Mutating a nanobody against a pyridoxamine 5'-phosphate oxidase family protein

The target was a pyridoxamine 5'-phosphate oxidase family protein from Actinomycetota: MLDPQIRDLAQAKNFAALTVIPASGHPMTHVMWVDADDEHILINTDIDRAKAKAMDADPRVTVAIWDAENPYRYAEVRGRVVSSVAGQEAADHINKLAGKYVGGPYTFGPTDSRVLYRIEPIRQRMM

The starting nanobody, numbered sequentially rather than by an antibody scheme, was: QVQLQESGGGLVQAGGSLRLSCTTSGRTSSILNVSWFRQAPGEEREFVGAINVDDGRTYYADSVKGRFTISRDNAKNTFYLQMNSLKTEDTAVYYCAALTGRFDSPVSLKIYWGQGTQVTVSS

This is the structural model for those sequences.
Amino acid sequence: MLDPQIRDLAQAKNFAALTVIPASGHPMTHVMWVDADDEHILINTDIDRAKAKAMDADPRVTVAIWDAENPYRYAEVRGRVVSSVAGQEAADHINKLAGKYVGGPYTFGPTDSRVLYRIEPIRQRMM
Amino acid sequence: QVQLQESGGGLVQAGGSLRLSCTTSGRTSSILNVSWFRQAPGEEREFVGAINVDDGRTYYADSVKGRFTISRDNAKNTFYLQMNSLKTEDTAVYYCAALTGRFDSPVSLKIYWGQGTQVTVSS
């Protein structure tokens, strides 16, 4: 189960660092938008990005999320990708994220190549 | 790094039309989209519409679809909001905004705001 404090941190307007394991085996970290529901950390990205390819091949991820108003308050989630969905659900979710972060719909391009990844927490720590 | 200046606001009767302009300057090659927002007294700032700079796609809030149109000039430094069939509910300060950075790097994203232009629709 996702810790409610970490869920709240991910649902607020905060950035996350997502670490994935690409085919080379060397960890790759990108800072990006983040979301959560009661059970999972939610990550939305384009199917063509290196992080998406890495998560499709190796489900092990780490997500660090910090409070934008108090960076001493942060969480680390060691997790596993347990699902990935495309299509309308992913498009709806990236529009939801755009509302949170930029105040309007996603306007950077078409949404039909977006993928929504659900990450199950294996270990989680709030600092 | 990007400056925006709105113009074209004013007083107009309900049912009328008005065209707002947003002139961009500075590092304009970094602009990903230009958006219009509005804020009525005592209310939160509300998305009106946007244009993606690369492909020209436009996006509109449901409350303005079919009445408002966003366009850009050939020089690509000025963006327009054409407002038709205006209603008293459209009365607000209108802001243009430019989103810059890289779409796959959220921390690189910055939004630059103009100072706003008043639109007043009288009955």

All structures and outcomes were computed rather than measured, by comparing predicted interfaces.

The first mutant carried Y59->A in CDR2. The starting nanobody could not be placed reliably on the target, so the tyrosine had no known partners. Predicted affinity fell. The mutant's placement was also uncertain, leaving no contact to explain the cost of removing the ring, and the starting sequence remained the template.

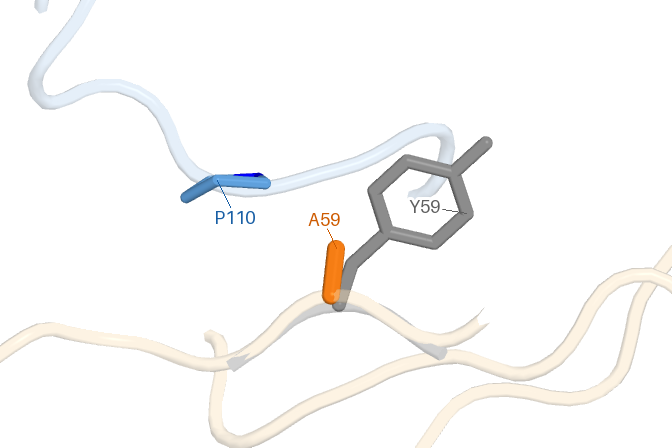
Y59->A near target P110, with the old binder laid onto the new pose, the old side chain gray, the new one orange and the target blue. Throughout, dashed lines are the polar contacts of just the one model drawn; the text counts only contacts that most of the models share.

D104->L exchanged an acidic CDR3 residue, whose contacts were likewise unknown, for a hydrophobic one of similar size. The calculation disfavored it. No dependable binding mode emerged to show why, and the aspartate stayed.

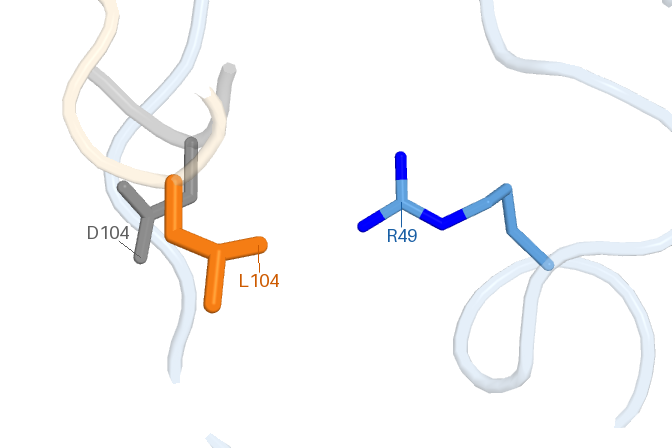
D104->L near target R49, with the old binder laid onto the new pose.

R57->S and Y59->N together replaced two large CDR2 side chains, neither with established partners, by small polar ones. The pair came out behind in the prediction and was dropped. The complex remained ill defined, and neither mutation could be blamed individually.

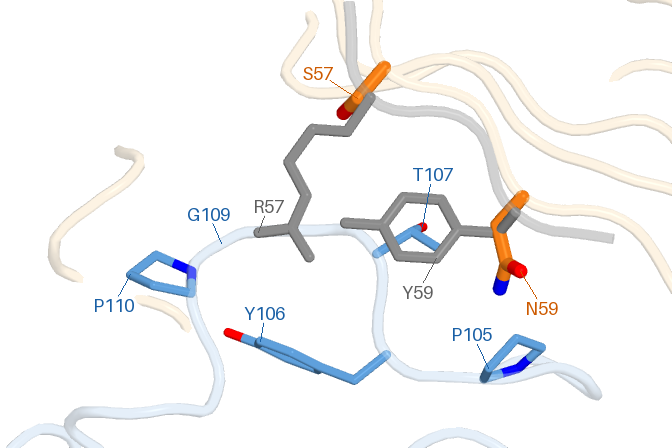
R57->S and Y59->N with target P105, Y106, T107, G109 and P110.

The next mutant combined N33->E in CDR1 with P106->F in CDR3, adding a charge and an aromatic ring at positions with no assignable contacts. The modelled interaction got weaker, and both were discarded. Without a trustworthy structure, the cause stayed open.

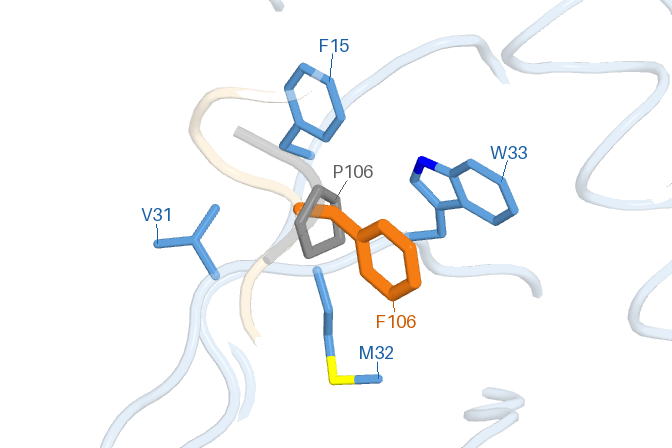
P106->F with target F15, V31, M32 and W33.

Y59->T revisited the unplaced CDR2 tyrosine, this time with a short, branched side chain bearing a hydroxyl. It was expected to reduce affinity, so Y59 stayed. Alanine and threonine had now both lost to tyrosine, suggesting that the ring was useful, although no reliable structure showed how.

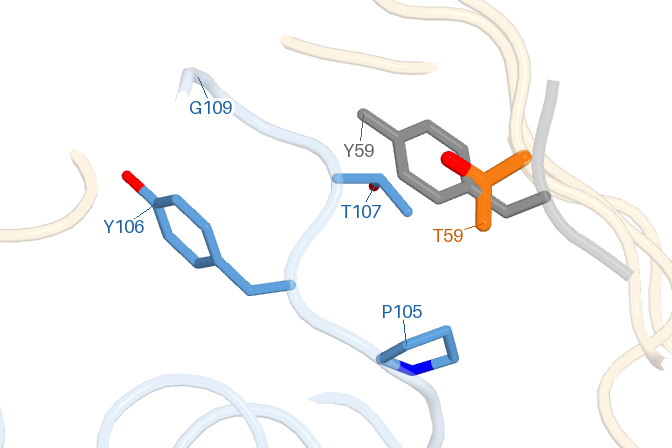
Y59->T with target P105, Y106, T107 and G109.

N52->P in CDR2 was paired with V107->T in CDR3, again with no known partners for either original residue. Predicted affinity dropped, and the template was unchanged. Proline may have strained CDR2, or threonine may have been too polar, but the uncertain complex could not separate these possibilities.

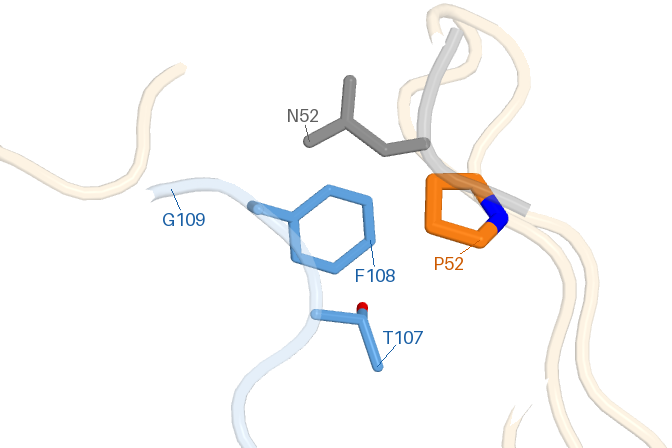
N52->P with target T107, F108 and G109.

N52->H changed that same asparagine alone, replacing its amide with a bulkier ring. This mutant was disfavored by the calculation and set aside. It too lacked a settled position on the target, so contacts offered no explanation.

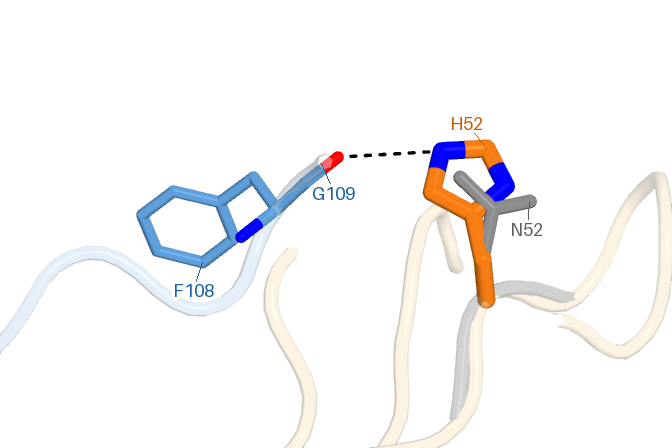
N52->H near target F108 and G109, with the old binder laid onto the new pose.

N33->I in CDR1 and V107->P in CDR3 came next, replacing two residues whose contacts were undetermined. Predicted affinity rose, and this mutant became the template. The nanobody now had a well-defined pose, with its I33 against target T107 and F108, and its P107 against target V31. Isoleucine plausibly offered the phenyl ring a better nonpolar partner, while proline may have stiffened CDR3, but the credit belonged to the pair.

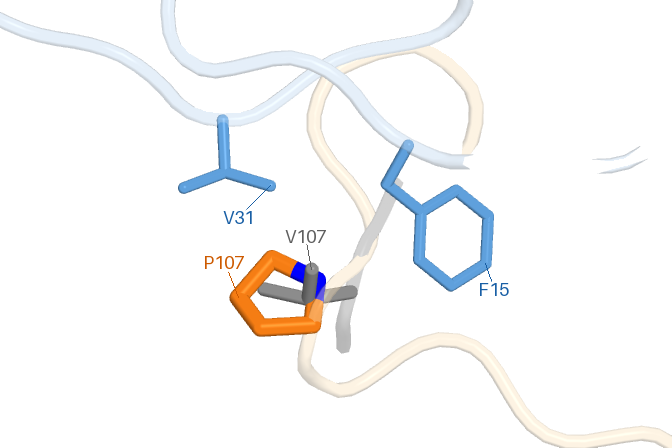
V107->P with target F15 and V31.

F103->I altered a CDR3 residue that lay against target Y106 and F108. The modelled interaction got stronger, and the mutation was kept. I103 touched only F108, and binder L32 lost its own contact with that ring. These losses did not explain the gain, though a smaller side chain may have fitted with less strain.

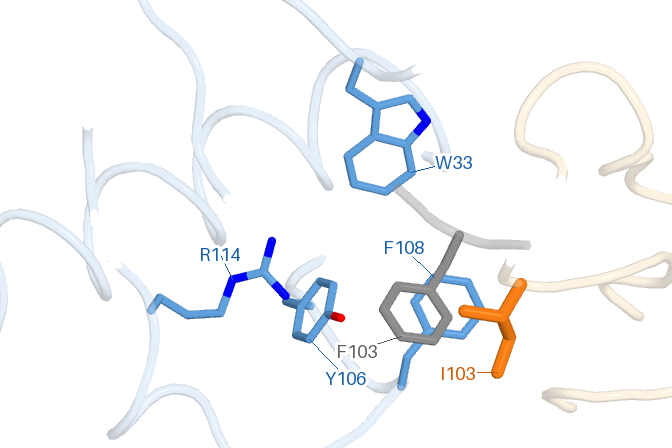
F103->I with target W33, Y106, F108 and R114.

R57->K preserved the positive charge of a CDR2 residue that only grazed target P110. The mutant came out far behind in the prediction, and arginine was retained. Lysine made no consistent target contact. So marginal a contact hardly accounted for so large a loss; arginine may instead have helped organize the binder's own loop.

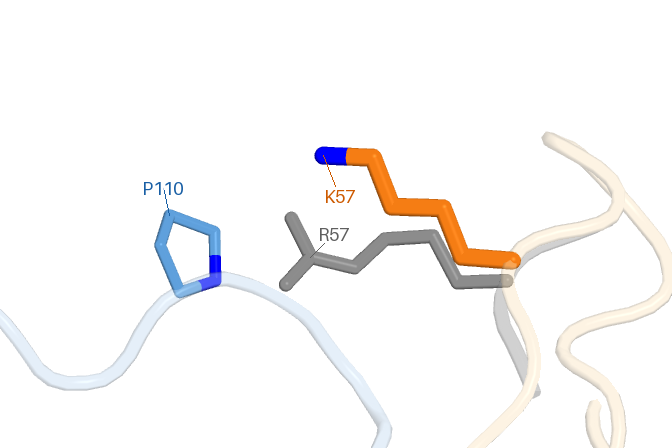
R57->K near target P110.

P106->E put an acid in place of the CDR3 proline that rested on target F15 and W33. Predicted affinity fell sharply, and the mutation was rejected. The nanobody no longer had a reliable pose. A charged, flexible side chain was probably a poor substitute for a rigid nonpolar ring beside two aromatic residues.

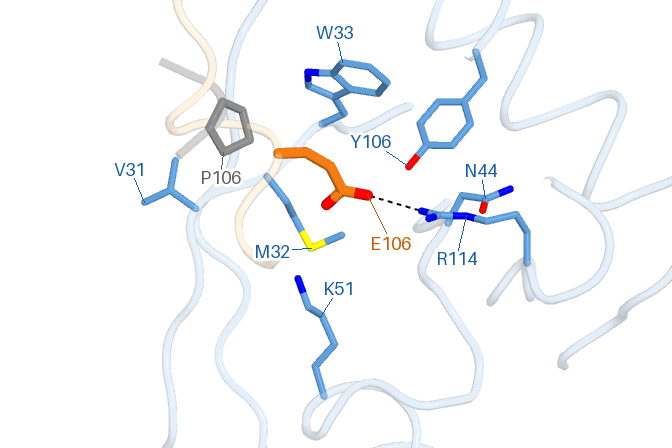
P106->E with target residues including V31, M32, W33 and Y106.

R57->E reversed the charge of the binder arginine at the edge of target P110. The calculation strongly disfavored it, so R57 again stayed. The defined pose was lost, for reasons the contacts did not reveal. Since lysine had also fared badly, arginine's reach or hydrogen-bonding geometry seemed to matter beyond its charge.

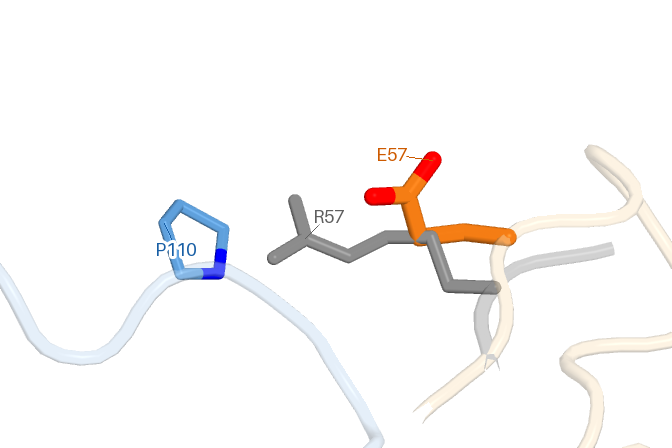
R57->E near target P110.

L99->I moved the branch point of a CDR3 side chain that sat against target V102 and F108. It was expected to enhance affinity and joined the template. I99 kept both partners, while binder L32 regained contact with target F108 and binder L109 also reached that ring. The new shape may have let neighboring hydrophobic residues close around it.

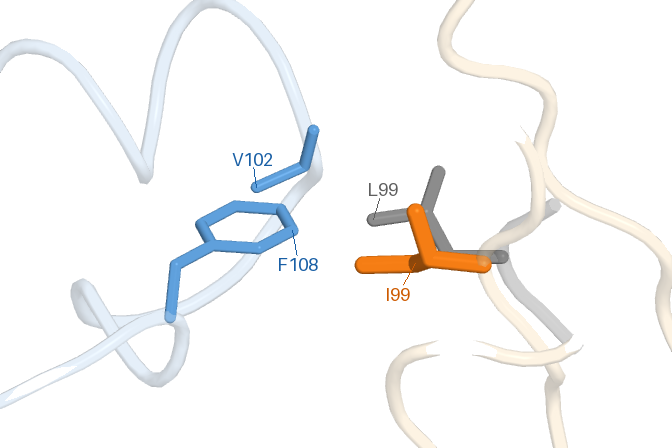
L99->I with target V102 and F108.

R102->D reversed the charge of a CDR3 residue that had no persistent contact with the target. The mutant came out ahead in the prediction and was carried forward. D102 had no steady partner either, but binder I103 now met target W33, and binder D104 formed a salt bridge with target R49. The effect was probably indirect, through a change in loop shape or a local charge more welcoming to the target arginine.

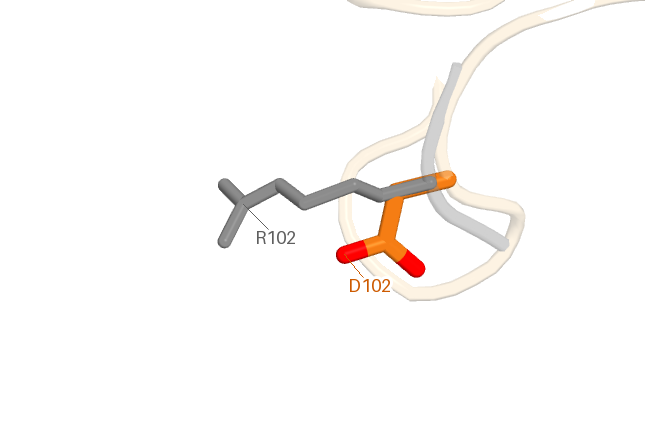
R102->D, with no target residue close enough to be drawn.

I33->P changed the CDR1 isoleucine that bore on target T107 and F108. The modelled interaction got much weaker, and the template kept I33. Proline touched only T107, and the pose shifted. Binder F47, Y59 and D104 gained packing contacts with target G104, P105 and R49, respectively, but binder L32 left target F108, and binder N52 lost its hydrogen bond to that residue's backbone. The new contacts apparently could not repay a looser hold on F108.

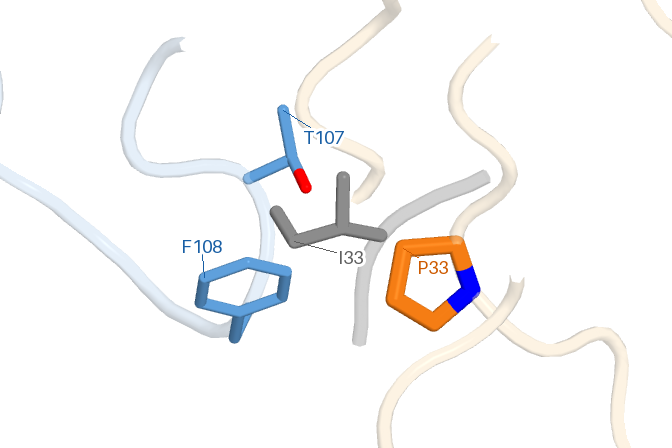
I33->P with target T107 and F108, with the old binder laid onto the new pose.

The best design carried N33->I, L99->I, R102->D, F103->I and V107->P. It came out far ahead of the start in the prediction, with a confidently modelled interface.

Its sequence was: QVQLQESGGGLVQAGGSLRLSCTTSGRTSSILIVSWFRQAPGEEREFVGAINVDDGRTYYADSVKGRFTISRDNAKNTFYLQMNSLKTEDTAVYYCAAITGDIDSPPSLKIYWGQGTQVTVSS

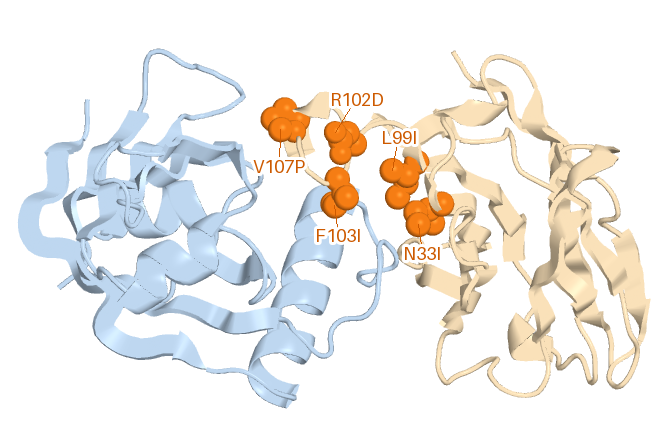
The whole final complex, with the target pale blue, the binder pale orange and the side chains that differ from the start as orange spheres.

Overall, the predictions favored a hydrophobic cluster around target F108, built from binder L32, I33, I99, I103 and L109, with isoleucine preferred over proline at 33, leucine at 99 and phenylalanine at 103. Binder P106 and P107 supplied rigid nonpolar rings for a second patch, target F15, V31 and W33. Along target residues 102 to 107, binder I99 and I111 met V102, while the aromatic binder residues F37, F47 and Y59 met target G103, P105 and T107, respectively.

The favored polar residues on the binder were N52, hydrogen-bonded to the backbone of target T107 and F108, and D104, paired with target R49. The predictions also preferred aspartate at binder position 102 and arginine at 57, despite little or no direct contact. They argued against an acid at binder position 106, a small side chain at 59, and trading away the amide at 52 or the acid at 104.